# Fitting a minibinder to a DUF4468 protein

Target, a DUF4468 domain-containing protein from Flavobacteriaceae: MKIFKFMKNLILTLLFILSASLTFGQKLVTNEVDEFTGNTIMETSWEVLNRKSKLSSYVRFRKIDNRIYLNFRMTSGYGSRTFSVDEGEVLYFKFSDDEILKLSNTDYQLTTIGGGTIGLLGSHGVGLELTCRISQEILAKLSQKTLDKVRVYTSIGYVEAEVKRKRAETFKELARLIN

Starting binder: PSKKEKREARIAELIEMIGQLDKDIIELDKKMDDGARNYFQGIDNVDANIDKYGAENAEKMKQGLHDVHMAAIKAFEQFKKEVKKLKKELKALQ

Co-folded model of the target and the binder:
């Protein structure tokens, strides 16, 4: 029982450190007007689709006026092989009803082995970020259907993660909030 | 106490411990997802203030946040692994 108390306290301490880095409380949606362009910019928080030390994946939505984007991040705590993700239909969502949605990545992405994160905010590391333009019809689908799996096709094969029901529900709520 | 009584006492102890630890896993899993959200907000905050911090310091700050985030993930995975060991022990005693 002592070991579980130590492990729980360690986890809570690490999570407290993450929360202490914030200036304000957590926000699910921000909404701003770009002072230089006049564009309305809405974006959601990043939310977890799956979380494992070898591979984690996260999503957010961003809306610039009427243009809707899905941002997808993959991160790893281990130095995996370097791989790339091509521009084009490389991000697949599978819903609980077995429907497949193919999302198109706008920019080639490359990972590297090392410290930090690559493609995440300009840092070195093993990870990448995909940006997909989505239609209002796709957004509506994401707001109504339950995500079951995510797959990304990479230069070394595909990477896949199951999405737990609670995270699928959070993802639906994100889609509803940005609509 | 007899061998049977010791076995039955351990079974009861494991059932109670696992019950509480399963509740802890559910609670921690929620907090881990909140932690991931805080991590990315922290990364974004560092980038929003890069002129204040400078590129080198901003990179170090983001690396620190990343390391904490990954350590939390690994610690939670280990926590679940240790609970799984208790569940295997219980199954073997039953």
């Amino acid at each position: 029982m002592k070991i579980f108390k130590f492990m729980k306290n360690l986890i809570l301490t690490l999570l407290f450190i993450l929360s202490a880095s914030l200036t304000f409380g957590q926000k699910l949606v921000t909404n701003e007007v770009d002072e230089f362009t006049g564009n309305t910019i809405m974006e959601t928080s990043w939310e977890v689709l799956n979380r494992k030390s070898k591979l984690s994946s996260y999503v957010r939505f961003r809306k610039i006026d009427n243009r809707i984007y899905l941002n997808f991040r993959m991160t790893s705590g281990y130095g995996s092989r370097t791989f790339s993700v091509d521009e084009g239909e490389v991000l697949y969502f599978k819903f609980s009803d077995d429907e497949i949605l193919k999302l198109s990545n706008t920019d080639y992405q490359l990972t590297t082995i090392g410290g930090g994160t690559i493609g995440l905010l300009g840092s070195h590391g093993v990870g990448l970020e995909l940006t997909c333009r989505i239609s209002q019809e796709i957004l509506a689908k994401l707001s109504q259907k339950t995500l079951d799996k995510v797959r990304v096709y990479t230069s070394i094969g595909y990477v896949e993660a199951e999405v737990k029901r609670k995270r699928a529900e959070t993802f639906k709520e994100l889609a509803r909030l940005i609509n | 106490p007899s061998k049977k009584e010791k076995r039955e006492a351990r079974i009861a102890e494991l059932i109670e411990m696992i019950g509480q630890l399963d509740k802890d896993i559910i609670e921690l899993d929620k907090k881990m997802d909140d932690g991931a959200r805080n991590y990315f907000q922290g990364i974004d905050n560092v980038d929003a203030n890069i002129d204040k911090y400078g590129a080198e310091n901003a990179e170090k700050m983001k690396q620190g946040l990343h390391d904490v985030h990954m350590a939390a993930i690994k610690a939670f995975e280990q926590f679940k692994k240790e609970v799984k060991k208790l569940k295997k022990e219980l199954k073997a005693l039953q």

The site spans the target's largely hydrophobic N-terminal helix, a sheet carrying R51 and Y58, nearby loops, and the basic K166 and R167. The binder's first helix supplies the positions from 17 to 45 discussed here, and its second those from 59 to 86. All structures and binding outcomes are computed; none is measured. Each mutant is built on, and compared with, the working design, the best so far.

## 1. K74Q+L86M

Q: Binder K74 rests against target S53 and Y78, and L86 against target F4. Would you keep this mutant or drop it?

A: Either way; predicted binding hardly shifts, and the working design stays. Q74 has no lasting contact, while M86 still meets F4. The lysine's contacts seem dispensable.

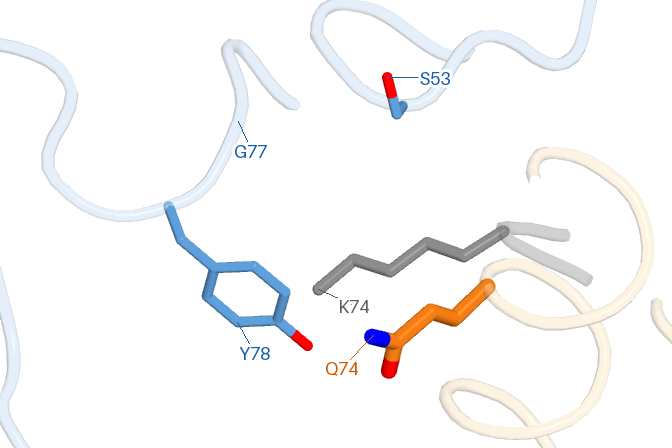
K74Q near target S53, G77 and Y78, with old side chains gray, new ones orange and target residues blue. Each close-up shows one of several predicted models, with close polar atoms joined by dashes; the text goes by what most predictions agree on, which may be fewer bonds.

## 2. A36Q+Q78E

Q: Binder A36 grazes target V48 and Y58; Q78 lies on target M7. Is this pair expected to enhance or reduce affinity?

A: Expected to reduce it. Q36 hydrogen-bonds to target S56 and the S57 backbone, but E78 nearly leaves M7, and binder D29 loses its salt bridge to target R167. The new bonds apparently fail to cover the losses.

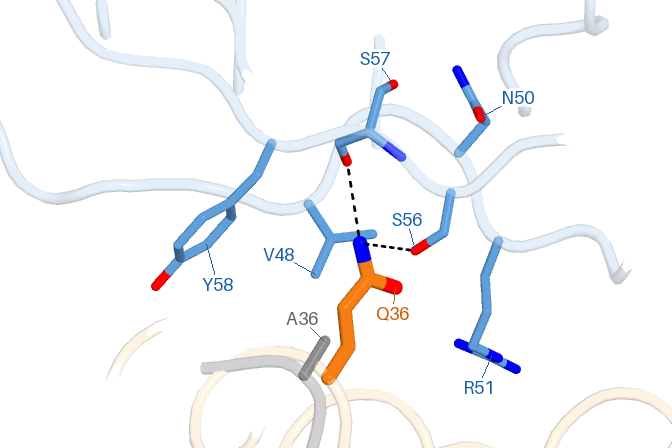
A36Q with target V48, R51, S56, S57 and Y58.

## 3. F40L+M70P

Q: Binder F40 contacts target W46, Y58 and R73; M70 touches target S53. What would you expect these substitutions to do to binding?

A: Probably little, so neither is adopted. L40 retains W46 and Y58, and P70 meets target G77. An aromatic ring at 40 looks optional, and proline, usually a helix breaker, appears tolerated at 70.

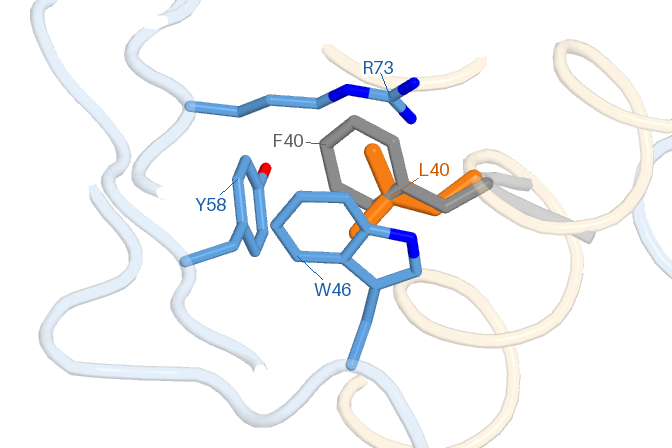
F40L with target W46, Y58 and R73.

## 4. D33K+L86F

Q: Binder D33 forms salt bridges with target R51 and R167; L86 touches target F4. Would this pair be worth keeping?

A: No, predicted binding declines. F86 still reaches F4, but K33 has no stable partner, the binder shifts, and its D29 loses both arginines. Repulsion between lysine and this basic patch is a plausible cause.

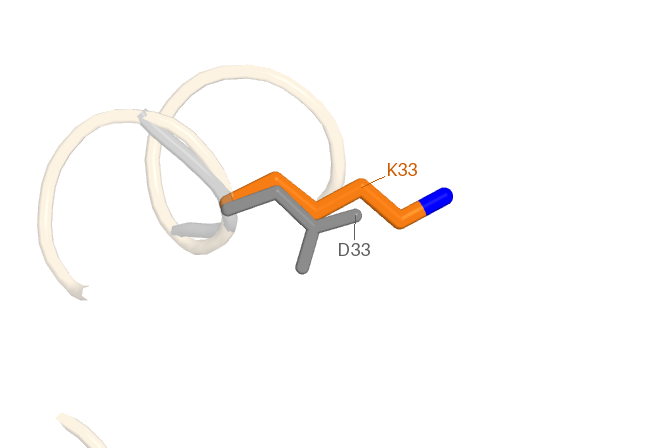
D33K, with the old binder overlaid on the new pose and no target residue near enough to draw.

## 5. E27K+H69R

Q: Binder E27 pairs with target K8, and H69 hydrogen-bonds to target Y58. Keep this mutant or drop it?

A: Drop it; predicted binding suffers badly. K27 finds no partner, R69 only brushes Y58, and the binder moves, breaking its D24 salt bridge to K8. Both substitutions put positive charge near basic target residues, so either could be responsible.

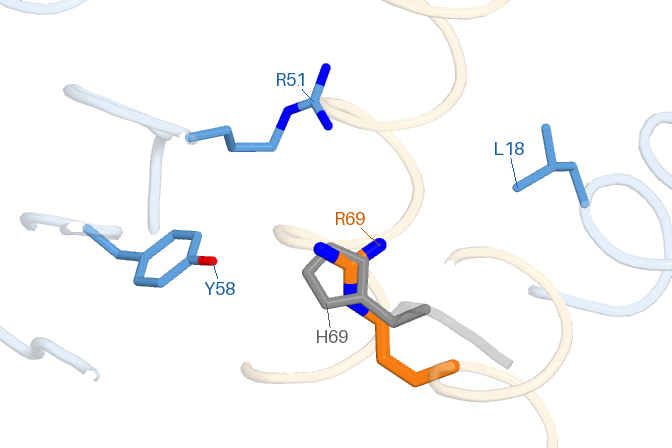
H69R with target L18, R51 and Y58.

## 6. R37F+A75V

Q: Binder R37 forms a salt bridge with target E47, and A75 sits against target I11. Should this pair raise or lower predicted affinity?

A: It is expected to lower it. F37 moves to target Y58, and V75 adds target M7 and L10. The extra hydrophobic contact may not repay the lost charge pair.

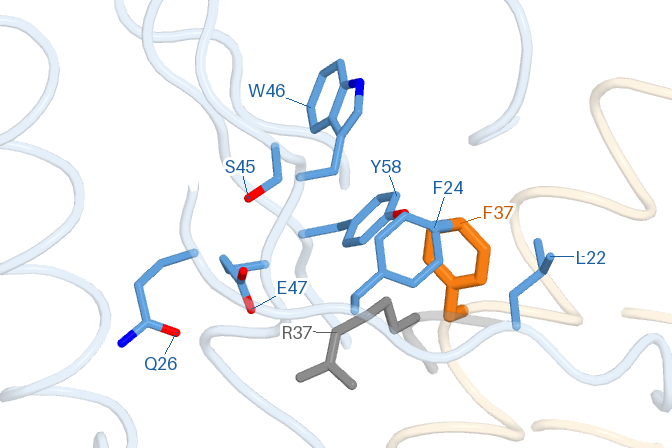
R37F with target Q26, S45, E47 and Y58.

## 7. N45P+A72D

Q: Binder N45 skims target S21, L22 and T23; A72 lies against target L14. What do you expect these substitutions to do to binding strength?

A: Probably weaken it greatly. P45 holds no contact, D72 stays against L14, and the binder shifts. Burying a carboxylate against leucine is likely costly, though proline could also distort the first helix.

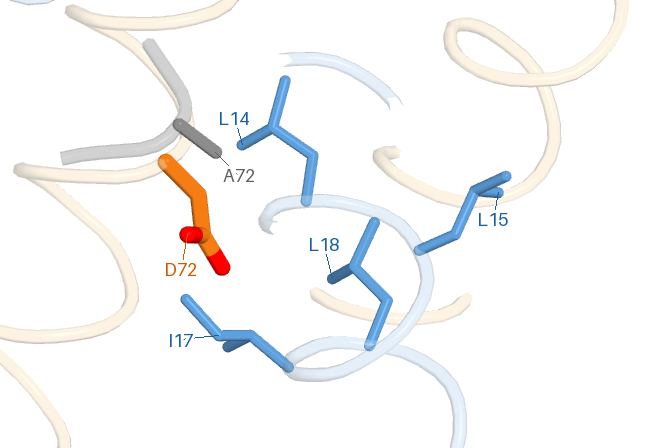
A72D with target L14, L15, I17 and L18.

## 8. M17V+N38V

Q: Binder M17 touches target M1; N38 contacts target L18, S19 and L22 and hydrogen-bonds to target Q26. Would this pair be worth adopting?

A: Yes, predicted binding improves, and this becomes the working design. V17 retains M1, and V38 retains both leucines without the hydrogen bond. Valine plausibly suits those greasy neighbors better than an amide, although V17 may contribute.

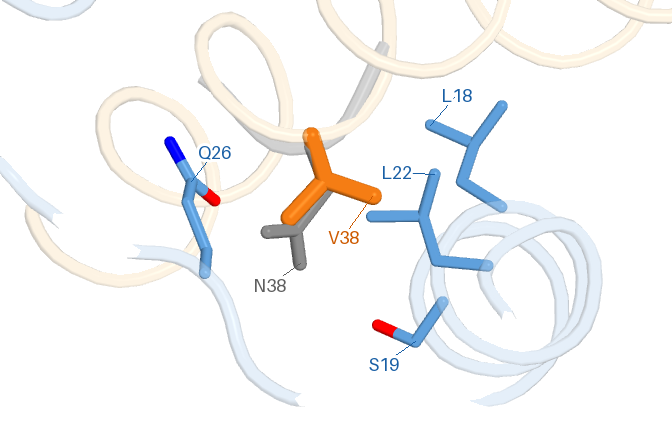
N38V with target L18, S19, L22 and Q26.

## 9. E27V+F76I

Q: Binder E27 pairs with target K8, and F76 leans on target I11. Would you keep or drop this mutant?

A: Drop it; computed binding suffers. I76 still touches I11, but V27 has no lasting partner. As in mutant 5, losing the acid opposite K8 may matter, though neither mutant isolates it.

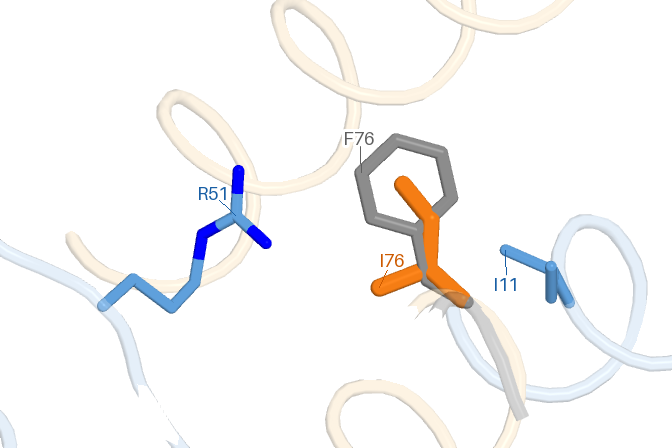
F76I with target I11 and R51.

## 10. A36D+A71I

Q: Binder A36 now rests on target Y58, and A71 on target L14. Is this pair expected to enhance or reduce affinity?

A: Expected to enhance it, and both substitutions join the working design. D36 keeps Y58 and gains a salt bridge to target R51, which Q36 did not offer. I71 sets a larger hydrophobic group against L14. Either could explain the gain.

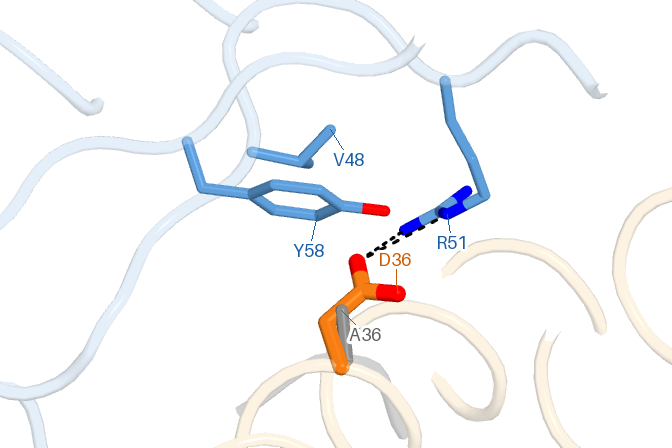
A36D with target V48, R51 and Y58.

## 11. K31A+Q41R

Q: Binder K31 lies along target L12, while Q41 just reaches target T23. What effect on binding would you expect, if any?

A: Probably weaker binding. R41 hydrogen-bonds to T23, but A31 only grazes target L12 and L15. The lysine's long hydrocarbon stem may provide packing that alanine cannot.

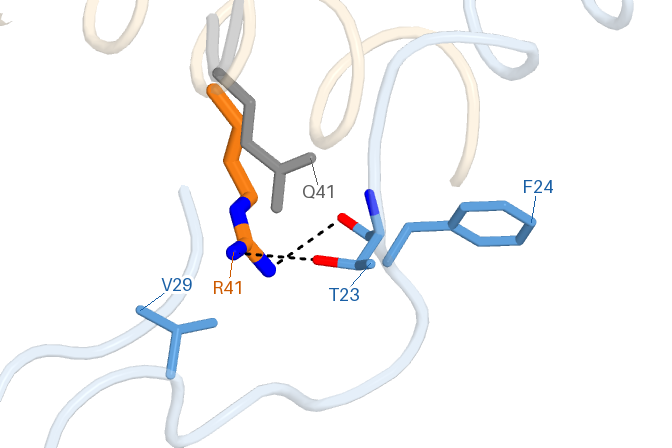
Q41R with target T23, F24 and V29.

## 12. D24H+R37F

Q: Binder D24 pairs with target K8; R37 pairs with target E47 but also sits near the like-charged target K27. Would these substitutions be worth keeping?

A: No, predicted binding declines sharply. The binder shifts, H24 lands on target I11, and F37 barely reaches target F24 and L28. Binder E27 also loses K8, suggesting that these charge pairs hold the first helix in register.

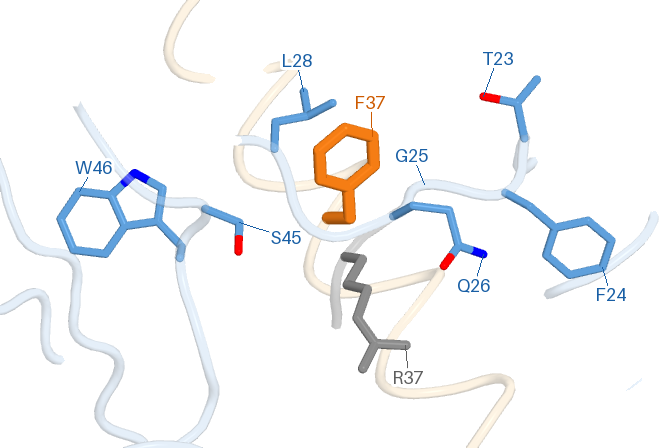
R37F with target F24, Q26, L28 and S45.

## 13. Q63N+A75K

Q: Binder Q63 brushes target G116 and G125; A75 sits on target I11. Keep this mutant or drop it?

A: Drop it; modelled binding suffers. N63 hydrogen-bonds to the backbone of target H124, and K75 meets target L10 and I11. The contacts offer no clear explanation, though both larger residues tried at 75 accompany a decline.

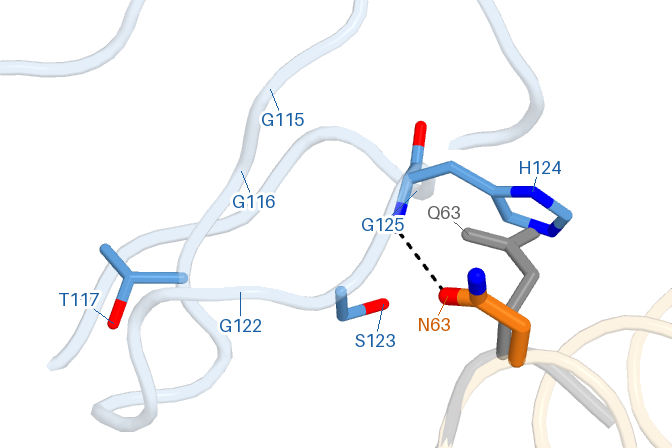
Q63N with target G116, S123, H124 and G125.

## 14. F40N+Q41R

Q: Binder F40 contacts target W46, Y58 and R73; Q41 grazes target T23. Is this pair expected to raise or lower affinity?

A: Expected to raise it, giving a new working design. N40 retains W46 and Y58 and hydrogen-bonds to R73, R41 meets target G25, and binder D44 hydrogen-bonds to W46. Since Q41R also appears in the less successful mutant 11, N40 is a tempting explanation, but it is never tested alone.

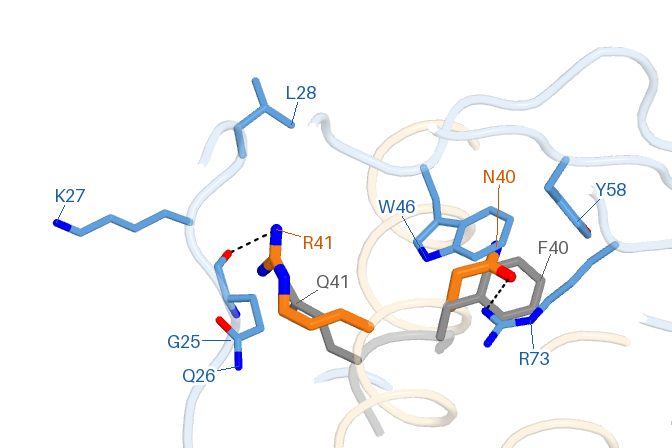
F40N+Q41R with target G25, W46, Y58 and R73.

## 15. M70I+Q78K

Q: Binder M70 now touches target S53, S76 and G77; Q78 lies on target M7. What would you expect this pair to do to binding?

A: Probably nothing much, so the working design stands. I70 keeps only G77, and K78 still meets M7. Position 70 again seems forgiving.

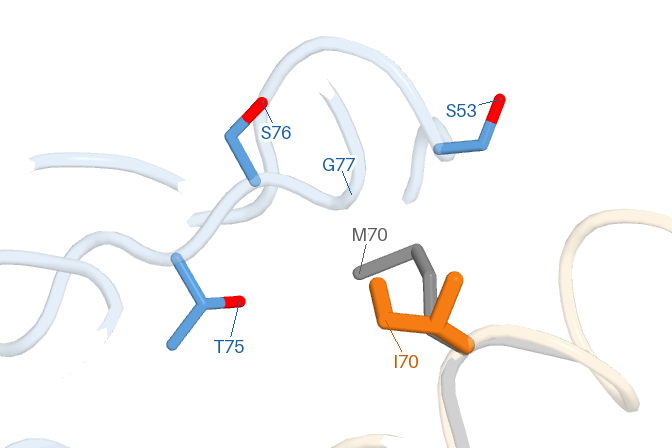
M70I with target S53, T75, S76 and G77.

## 16. H66A+I73W

Q: Binder H66 hydrogen-bonds to the backbone of target S76; I73 nestles against target R51, K52 and S53. Would this mutant be worth adopting?

A: No, predicted binding falls steeply. A66 loses its contact, and W73 keeps only R51. Tryptophan may fit this spot poorly, and the missing hydrogen bond could add to the cost.

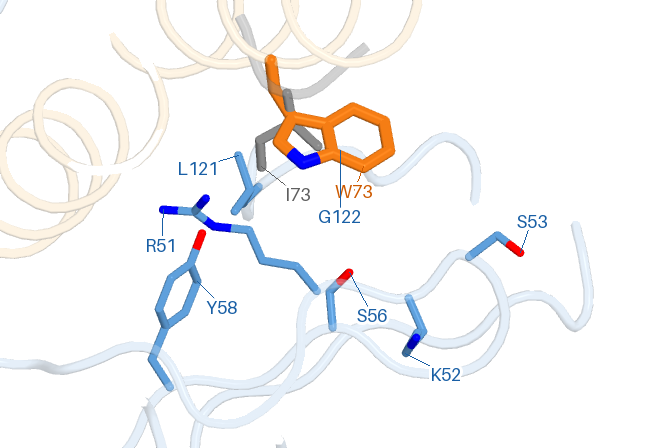
I73W with target R51, K52, S53 and Y58.

## 17. D29Y+I73L

Q: Binder D29 forms salt bridges with target R51, K166 and R167; I73 contacts target R51, K52 and S53. Would you keep or drop this mutant?

A: Drop it; predicted binding suffers severely. Neither new residue holds a contact, the binder shifts, and its D33 loses both arginines. Removing a central acid is a likely cause, though isoleucine's shape may matter too.

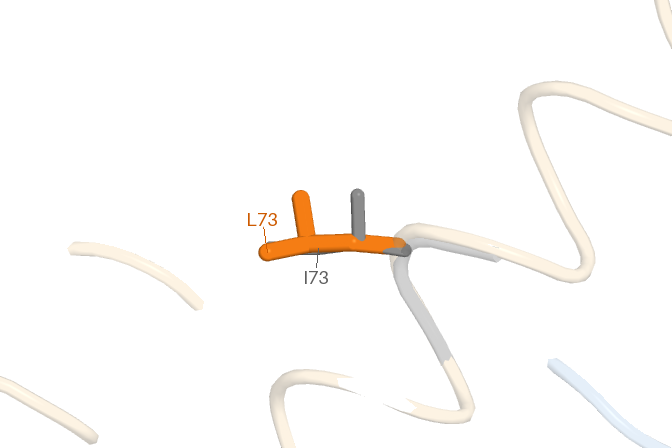
D29Y+I73L's position 73, with the old binder overlaid on the new pose and no target residue near enough to draw.

## What the target wants

The best design is mutant 14, carrying M17V+A36D+N38V+F40N+Q41R+A71I and predicted to bind far better than the start: PSKKEKREARIAELIEVIGQLDKDIIELDKKMDDGDRVYNRGIDNVDANIDKYGAENAEKMKQGLHDVHMIAIKAFEQFKKEVKKLKKELKALQ

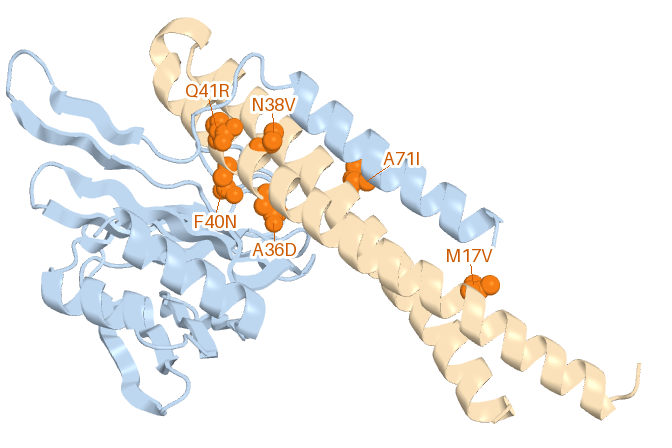
The final complex, with the target pale blue, the binder pale orange and side chains changed from the start as orange spheres.

Because substitutions come in pairs, each position's role is inferred. The predictions favor acids at binder 29, 33 and 36 facing the basic patch around target R51, acids at 24 and 27 facing target K8, and arginine at 37 opposite target E47.

Along the target's N-terminal helix they favor hydrophobic packing from binder V38, I71 and F76, the long stem of K31, and small alanines at 72 and 75. On the sheet side, they favor binder I73 beside target R51 to S53, and N40 hydrogen-bonding to target R73. Binder positions 70 and 74 look tolerant.

They argue against removing or reversing the binder's paired charges, placing an acid against target L14, and replacing binder I73 with tryptophan or leucine.